# Nanobody mutations against a Bacteroidia S23 ribosomal protein

Target, S23 ribosomal protein from Bacteroidia: MRNFEELRVWQDARLLVNDIYKMTATCKDYGFKDQIQRAAVSIMNNIAEGSESGSDPLFVRYLKIAKASCGEVRSMLFLCEDLHYCSADTAISLKNRAILISSSIQKLIEYLNKSNNQESKS

Starting nanobody (VHH), numbered sequentially along the chain: EVQLVESGGGLVQPGRSLTLSCAASGSVSSINLAGWYRQAPGKQRELVAAILDGRLFYADSVKGRFTISRDNAKNSIYLQMNSLRPEDTALYYCARDGDDNFIKGYWGQGTQVTVSS

This is the structural model for those sequences.
């Protein structure tokens, strides 16, 4: 039985979401703010939804969506830096954390796919 | 079951160094994060440093001062903390994931680091 609160990748996504909200708290470009915040929350929520889905194949489908949202956040952090909404150091740090989460998601996908392939013996 | 035991914390003066150690018992994932997090009073827990698949990640606030390393033979990770500052004062947690791949993330009990004159 999986509780998504116990998953490292969910815990790291939650921390990233909080830091994205902190970074954008004073941002007056409301379109940018809304988009990056929703992309970040999508990482966290798709991991949770997948964990609650009741099957490993469904979990993998949600994890792929979460991984795509990591890419969206990382893409928007380049724009964040270009528009000077954050320092270059902050953008680099947050991009690296998005990469860490994306890589962790990929490893979980690979693990779940391997387990599915090995379950059928009847 | 995985158990994580941190050691190496203590009270030190600003500018000094400490090395934290975390030994894991049980089956921890070789494919996922091994890392150090910290939590100061009244603050959110934050990632300090991590190793994922040979790649190293550091919080902006500790880059250039802290170094994470791993000794797979001893099933251990370390955090070398140089040039310590009062804002590094926190409870430091080791974090590892289990071998059954993300069913449970494990935390140690934490080791206190206090940087004070």
């Amino acid at each position: 039985m999986r509780n998504f609160e116990e998953l490292r990748v969910w815990q790291d996504a939650r921390l990233l979401v909080n830091d994205i909200y902190k970074m954008t708290a004073t941002c007056k470009d409301y379109g940018f703010k809304d988009q990056i915040q929703r992309a970040a929350v999508s990482i966290m929520n798709n991991i949770a939804e997948g964990s609650e889905s009741g099957s490993d194949p469904l979990f993998v489908r949600y994890l792929k969506i979460a991984k795509a949202s990591c890419g969206e956040v990382r893409s928007m952090l380049f724009l964040c830096e270009d528009l000077h909404y954050c320092s270059a150091d902050t953008a680099i740090s947050l991009k690296n954390r998005a990469i860490l989460i994306s890589s962790s998601i990929q490893k979980l996908i690979e693990y779940l796919n391997k387990s599915n392939n090995q379950e059928s013996k009847s | 079951e995985v158990q994580l035991v941190e050691s190496g914390g203590g009270l030190v003066q600003p500018g000094r160094s400490l090395t934290l150690s975390c030994a894991a018992s049980g089956s921890v994932s070789s494919i996922n994060l091994a890392g150090w997090y910290r939590q100061a009073p009244g603050k959110q827990r934050e990632l300090v440093a991590a190793i994922l698949d040979g790649r190293l990640f550091y919080a902006d606030s500790v880059k250039g001062r802290f170094t994470i390393s791993r000794d797979n033979a001893k099933n251990s990770i370390y955090l070398q903390m140089n040039s310590l500052r009062p804002e590094d004062t926190a409870l430091y947690y080791c974090a590892r994931d289990g071998d059954d791949n993300f069913i449970k993330g494990y935390w140690g009990q934490g080791t206190q680091v206090t940087v004070s004159s």

Every structure and effect on binding described here was computed, not measured.

## Step 1: Phe102Pro/Ile103Phe

In the binder's CDR3, Phe102 lay against target Lys107 and Leu108, while Ile103 only grazed target Met1, Glu6 and Leu7. Predicted binding improved relative to the starting design.

Pro102 met target Tyr111. Phe103 contacted target Lys107, Leu108 and Tyr111 and formed a main-chain hydrogen bond with target Arg8. Moving the aromatic ring along by one position probably suited this largely hydrophobic patch. The mutant became the reference, the best design so far and the basis for further mutations.

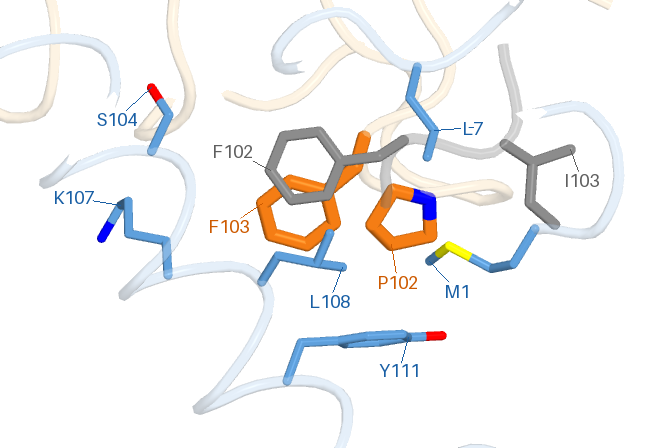
Phe102Pro/Ile103Phe near target Lys107, Leu108 and Tyr111, with the old binder laid onto the new pose (old side chains gray, new orange, target residues blue). Throughout, dashed lines are the polar contacts of just the one model drawn; the description keeps to bonds found in a majority of the models.

## Step 2: Leu33Gly/Arg55Ser

Leu33 in CDR1 rested on target Arg8 and Leu100, and Arg55 in CDR2 hydrogen-bonded to target Ser103. With both mutations introduced, modelled binding was far looser.

Gly33 kept a backbone hydrogen bond to target Arg8 but lost the packing, and Ser55 made no lasting contact. Either shortened side chain could explain the drop. The reference stood.

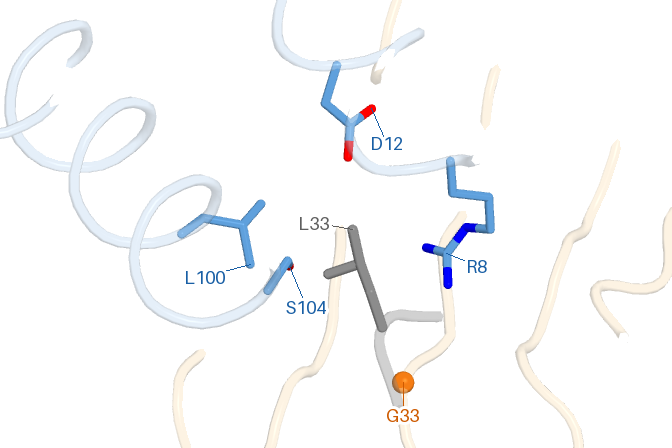
Leu33Gly beside target Arg8 and Leu100.

## Step 3: Asn32Tyr/Leu33Tyr

In CDR1, Asn32 brushed target Lys107, and Leu33 touched target Arg8 and Leu100. The mutant was predicted to bind more avidly than the reference.

Tyr32 settled against target Lys107, while Tyr33 retained both of leucine's partners. Aromatic rings can cover the aliphatic stems of lysine and arginine, which may explain the gain. Both tyrosines were carried forward.

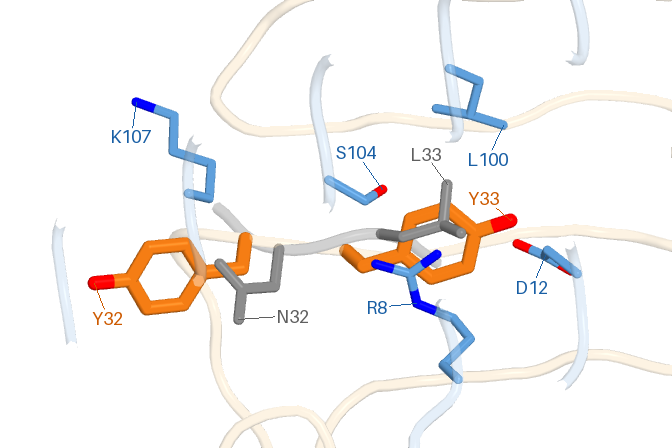
Asn32Tyr/Leu33Tyr with target Arg8, Leu100 and Lys107.

## Step 4: Leu52Arg/Gly105Glu

Leu52 in CDR2 contacted target Leu100 and Ser103, and Gly105 in CDR3 shared a main-chain hydrogen bond with target Glu6. Together, the mutations yielded a looser predicted binder.

Arg52 hydrogen-bonded to target Ser103 and Ser104, and Glu105 reached target Leu7 and Arg8. However, Arg52 brought positive charge close to target Arg8, the pose shifted, and binder Tyr33 left target Leu100. Repulsion may have outweighed the added bonds. Neither mutation was kept.

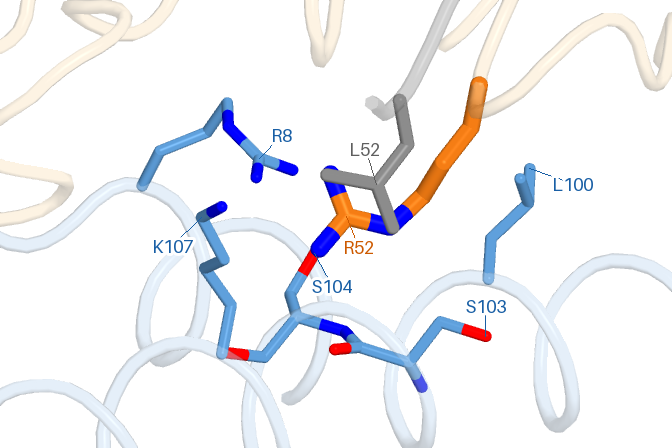
Leu52Arg among target Arg8, Leu100, Ser103 and Ser104.

## Step 5: Asp97Ala/Asn101Leu

In CDR3, Asp97 formed a salt bridge with target Arg8, and Asn101 hydrogen-bonded to the backbone of target Met1. Our calculations indicated that the pair strongly disfavored complex formation.

Neither replacement held a steady contact. Losing the charge partner of target Arg8 was plausibly the larger cost. The reference was retained.

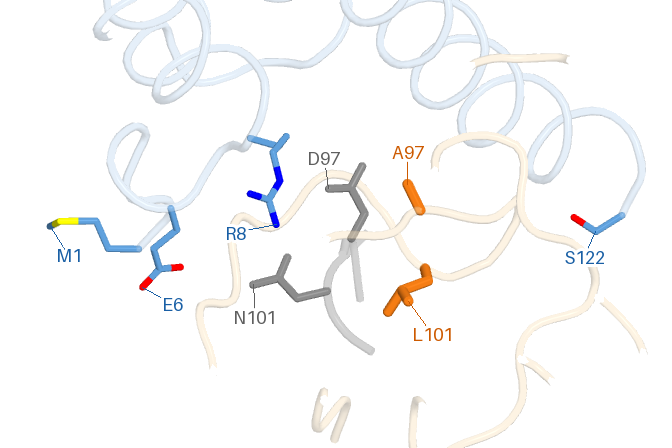
Asp97Ala/Asn101Leu with target Met1, Glu6 and Arg8.

## Step 6: Tyr33Asp/Asn101Gly

Binder Tyr33 spanned target Arg8 and Leu100, and binder Asn101 bonded to the backbone of target Met1. Predicted binding weakened greatly relative to the reference.

Asp33 made hydrogen bonds to target Arg8 and Ser104 but lost the ring's packing, and Gly101 only skimmed target Tyr111. The pose moved, and framework Gln44 came off target Leu15 and Asp19. Polar bonds apparently could not replace the nonpolar contact, and the pair was dropped.

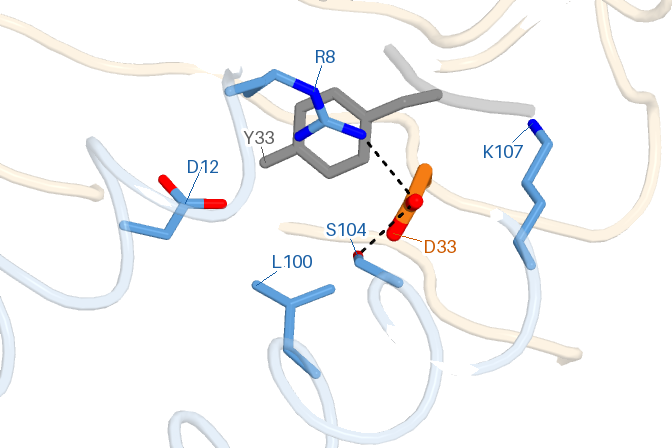
Tyr33Asp near target Arg8, Leu100 and Ser104.

## Step 7: Asp53Tyr/Phe57Arg

In CDR2, Asp53 formed a salt bridge with target Lys107, and Phe57 covered target Ile99 and Leu100. Introducing the pair gave much looser computed binding.

No reliable pose emerged, so the new contacts were unknown. Removing a charge pair and placing arginine at a hydrophobic patch were both plausible causes. The reference stayed.

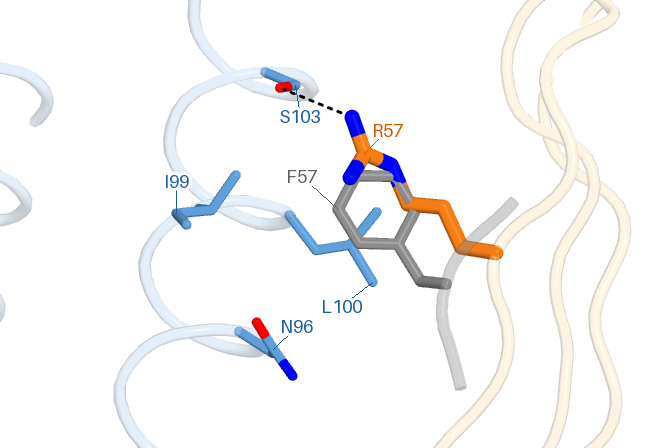
Phe57Arg with target Asn96, Ile99 and Leu100.

## Step 8: Phe103Val/Gly105Lys

Binder Phe103 lay against target Lys107, Leu108 and Tyr111, and binder Gly105 bonded to the main chain of target Glu6. The mutant was expected to bind far less avidly than the reference.

The complex could not be modelled with confidence. Valine offers less hydrophobic surface, and lysine might have been repelled by target Arg8, but no contacts could confirm either idea. Both were discarded.

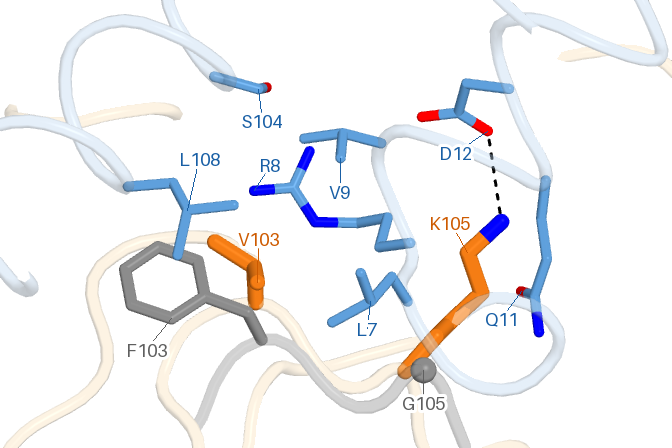
Phe103Val/Gly105Lys near target Leu7, Arg8, Asp12 and Leu108.

## Step 9: Tyr33Gly/Pro102Gly

Binder Tyr33 contacted target Arg8 and Leu100, and binder Pro102 leaned on target Tyr111. Applied to the reference, these mutations yielded a much looser predicted binder.

Both glycines made only glancing contacts. Lost packing and more flexible loops probably contributed, and neither mutation was adopted.

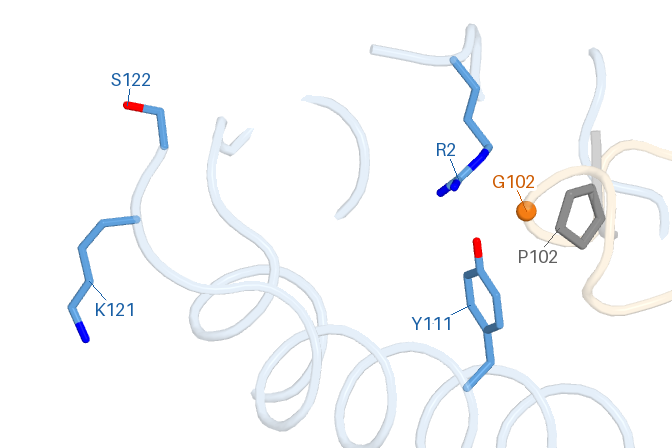
Pro102Gly beside target Arg2 and Tyr111.

## Step 10: Tyr33Leu/Gly105Arg

Binder Tyr33 sat on target Arg8 and Leu100, while binder Gly105 paired with the backbone of target Glu6. Calculations indicated that the mutations strongly disfavored the complex.

Leu33 kept only target Leu100. Arg105 formed a salt bridge with target Asp12 but lay near the like charge of target Arg8. The pose shifted, and framework Tyr37 lost its hydrogen bond to target Asp12. Arginine may thus have compounded the loss of the ring. The reference stood.

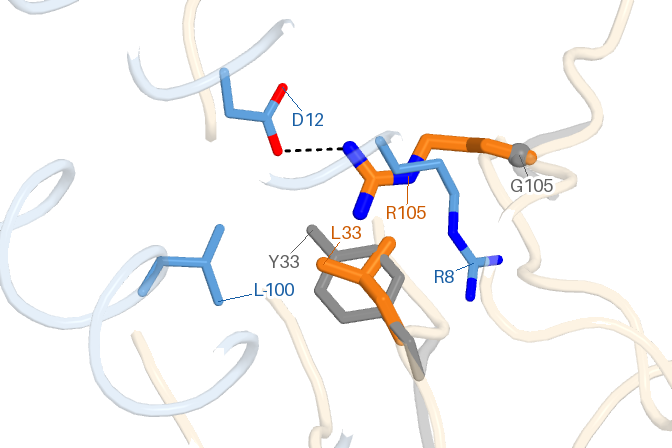
Tyr33Leu/Gly105Arg with target Arg8, Asp12 and Leu100, the old binder laid onto the new pose.

## Step 11: Tyr32Phe/Tyr33Thr

In CDR1, Tyr32 touched target Lys107, and Tyr33 touched target Arg8 and Leu100. Predicted binding was much weaker than for the reference.

Phe32 preserved its contact, whereas Thr33 offered only a backbone hydrogen bond to target Arg8. That suggested lost bulk at position 33 as the main cost. The pair was not kept.

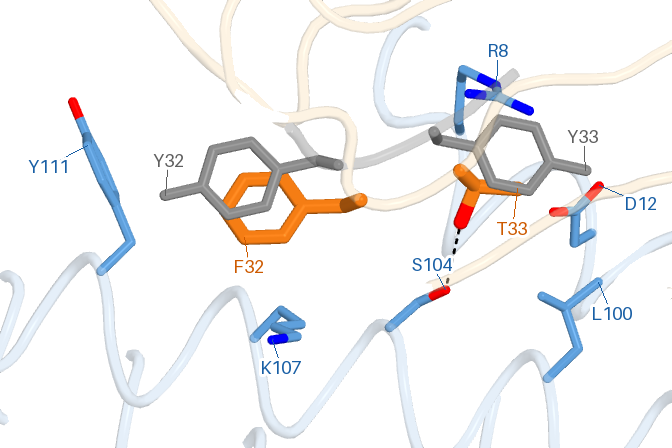
Tyr32Phe/Tyr33Thr near target Arg8, Leu100 and Lys107.

## Step 12: Tyr33Asp/Lys104Thr

Binder Tyr33 covered target Arg8 and Leu100, and Lys104 in CDR3 lay along target Glu6. With the pair introduced, modelled binding loosened sharply.

Asp33 formed salt bridges with target Arg8 and Lys107, while Thr104 scarcely reached target Met1. The new charge pairs apparently did not repay the packing lost at both positions. The reference was unchanged.

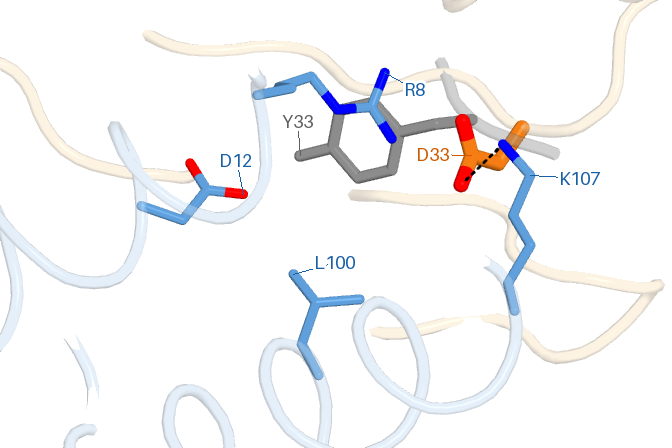
Tyr33Asp among target Arg8, Asp12, Leu100 and Lys107.

## Step 13: Phe57Trp/Asp97Ser

Binder Phe57 rested on target Ile99 and Leu100, and binder Asp97 paired with the charge of target Arg8. The mutant was predicted to bind far less avidly.

Trp57 stayed engaged, touching target Asn96, Arg97 and Leu100, but Ser97 had no stable partner. As in step 5, the missing salt bridge was the likelier cause, although tryptophan was not tested alone. Both were dropped.

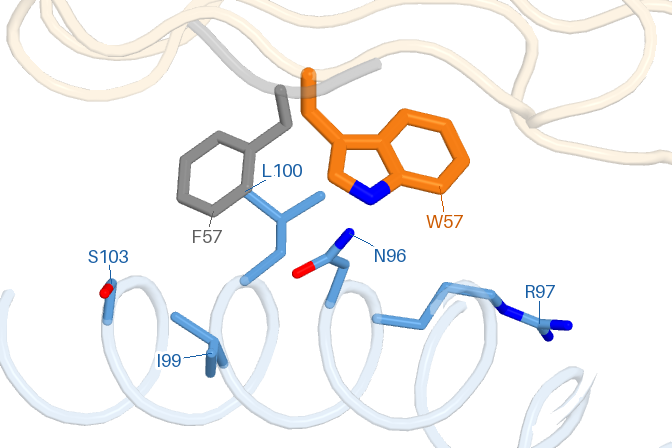
Phe57Trp beside target Asn96, Arg97, Ile99 and Leu100.

## Step 14: Ile31Asp/Gly105Gln

Ile31 in CDR1 had no steady target contact, and binder Gly105 shared a main-chain hydrogen bond with target Glu6. The mutations yielded a tighter predicted binder.

Gln105 lay against target Leu7 and Arg8 and hydrogen-bonded to the latter's backbone. Framework Arg45 gained a hydrogen bond to target Gln11. A neutral amide probably suited this site by adding contact without repelling target Arg8. Asp31 remained unengaged, so contacts revealed no role for it. This mutant became the reference.

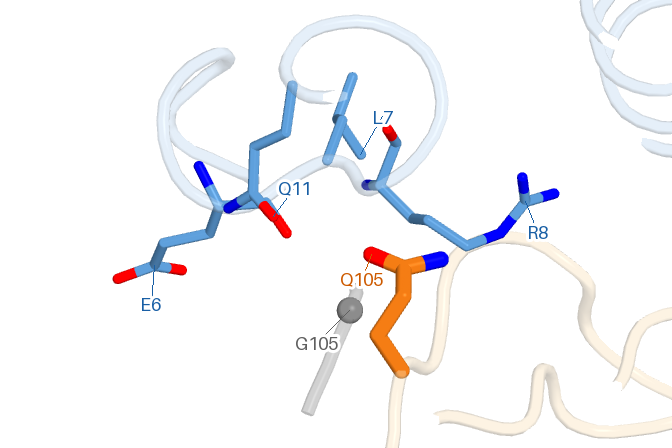
Gly105Gln with target Glu6, Leu7, Arg8 and Gln11.

## Step 15: Phe57Tyr/Phe103Met

In the new reference, Phe57 touched target Asn96, Ile99 and Leu100, and Phe103 nestled among target Arg2, Leu7, Phe59, Leu108, Tyr111 and Leu112. Our calculations indicated that the pair was roughly neutral toward complex formation.

Tyr57 kept target Asn96 and Leu100, and Met103 kept target Leu7, Phe59, Leu108 and Tyr111. Long, flexible methionine seemed able to fill much of the ring's space. The reference stayed.

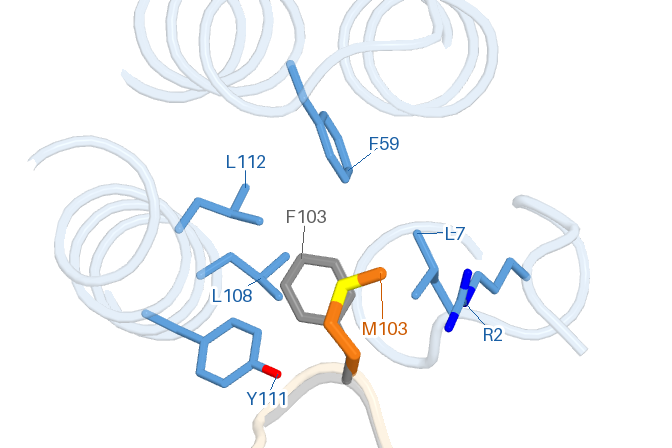
Phe103Met among target Leu7, Phe59, Leu108 and Tyr111.

## Step 16: Tyr32Asn/Phe103Val

Binder Tyr32 leaned on target Lys107, and binder Phe103 filled the pocket around target Phe59 and Leu108. Predicted binding weakened relative to the reference.

Asn32 made no lasting contact, and Val103 reached only target Leu7 and Tyr111. Both side chains were probably too short, and neither was retained.

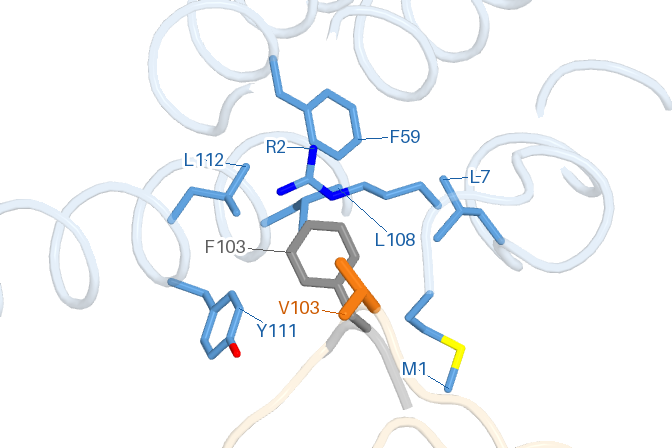
Phe103Val with target Leu7, Phe59, Leu108 and Tyr111.

## Step 17: Tyr32Phe/Tyr33Asp

Binder Tyr32 contacted target Lys107, and binder Tyr33 bridged target Arg8 and Leu100. Introducing these mutations made computed binding far looser.

Asp33 formed a salt bridge with target Lys107, but tyrosine's packing was gone and Phe32 lost steady contact. Charge again seemed a poor substitute for a ring at position 33. The reference stood.

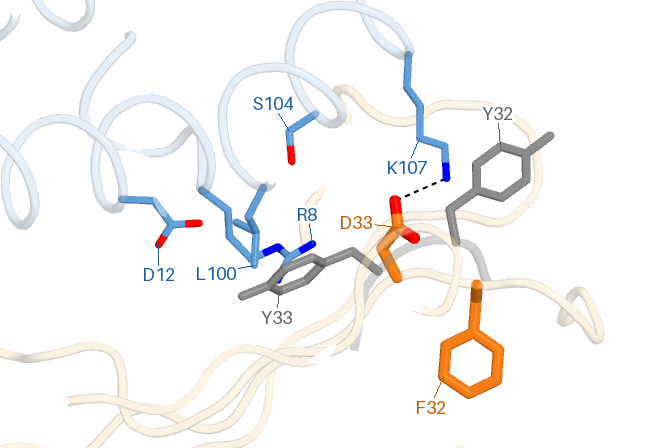
Tyr32Phe/Tyr33Asp near target Arg8, Leu100 and Lys107.

## Step 18: Phe103Leu/Gln105Arg

Binder Phe103 occupied the pocket around target Phe59, and binder Gln105 lay on target Leu7 and Arg8. The mutant was expected to bind much less avidly than the reference.

Leu103 reached only target Leu108 and Tyr111. Arg105 bonded to target Gln11 and Asp12 but again sat close to target Arg8, and framework Tyr37 and Gln44 lost packing against target Asp12 and Leu15, respectively. An underfilled pocket and charge repulsion may both have mattered. Neither mutation was kept.

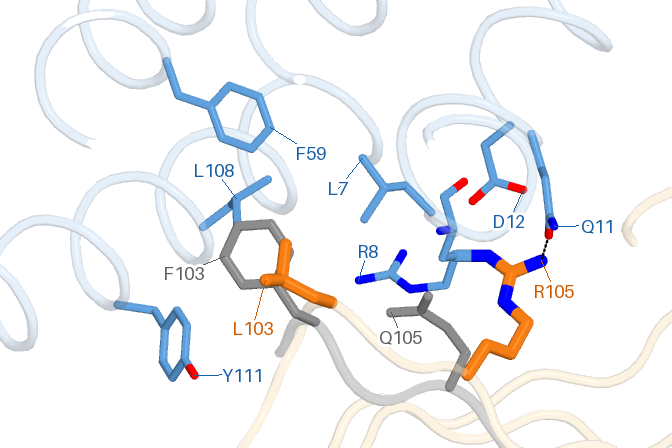
Phe103Leu/Gln105Arg with target Arg8, Asp12, Leu108 and Tyr111.

## Final design: Ile31Asp/Asn32Tyr/Leu33Tyr/Phe102Pro/Ile103Phe/Gly105Gln

The best design combined steps 1, 3 and 14. It had a confidently modelled interface and far better predicted binding than the start.

Final sequence: EVQLVESGGGLVQPGRSLTLSCAASGSVSSDYYAGWYRQAPGKQRELVAAILDGRLFYADSVKGRFTISRDNAKNSIYLQMNSLRPEDTALYYCARDGDDNPFKQYWGQGTQVTVSS

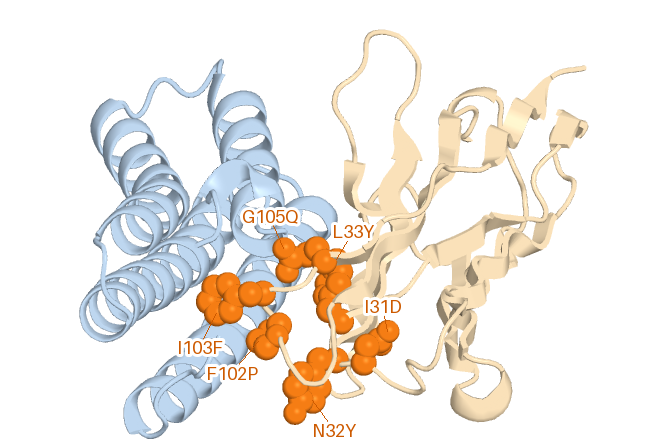
The final complex, with the target pale blue, the binder pale orange and side chains that differ from the start as orange spheres.

## What this target wants from a binder

Mutations always came in pairs, so preferences at single positions remained inferences.

The predictions favored surrounding target Arg8 with a ring at binder position 33 that also reached target Leu100, an acidic Asp97 and a neutral, polar Gln105. They also favored a large hydrophobic side chain at binder position 103, next to Pro102, for the pocket of target Leu7, Phe59, Leu108 and Tyr111. Phenylalanine served there, and methionine appeared comparable.

Binder Tyr32 and Asp53 supplied a ring and a negative charge to target Lys107, while hydrophobic Leu52 and an aromatic residue at binder position 57 covered target Leu100. Framework Tyr37, Gln44 and Arg45 extended the interface along the target helix bearing Gln11, Asp12 and Leu15.

The predictions disfavored designs with small or acidic residues at binder position 33, valine or leucine at 103, positive charge at 52, 57 or 105, or no aspartate at 53 or 97. New salt bridges did not rescue predicted binding in designs that had given up nonpolar packing.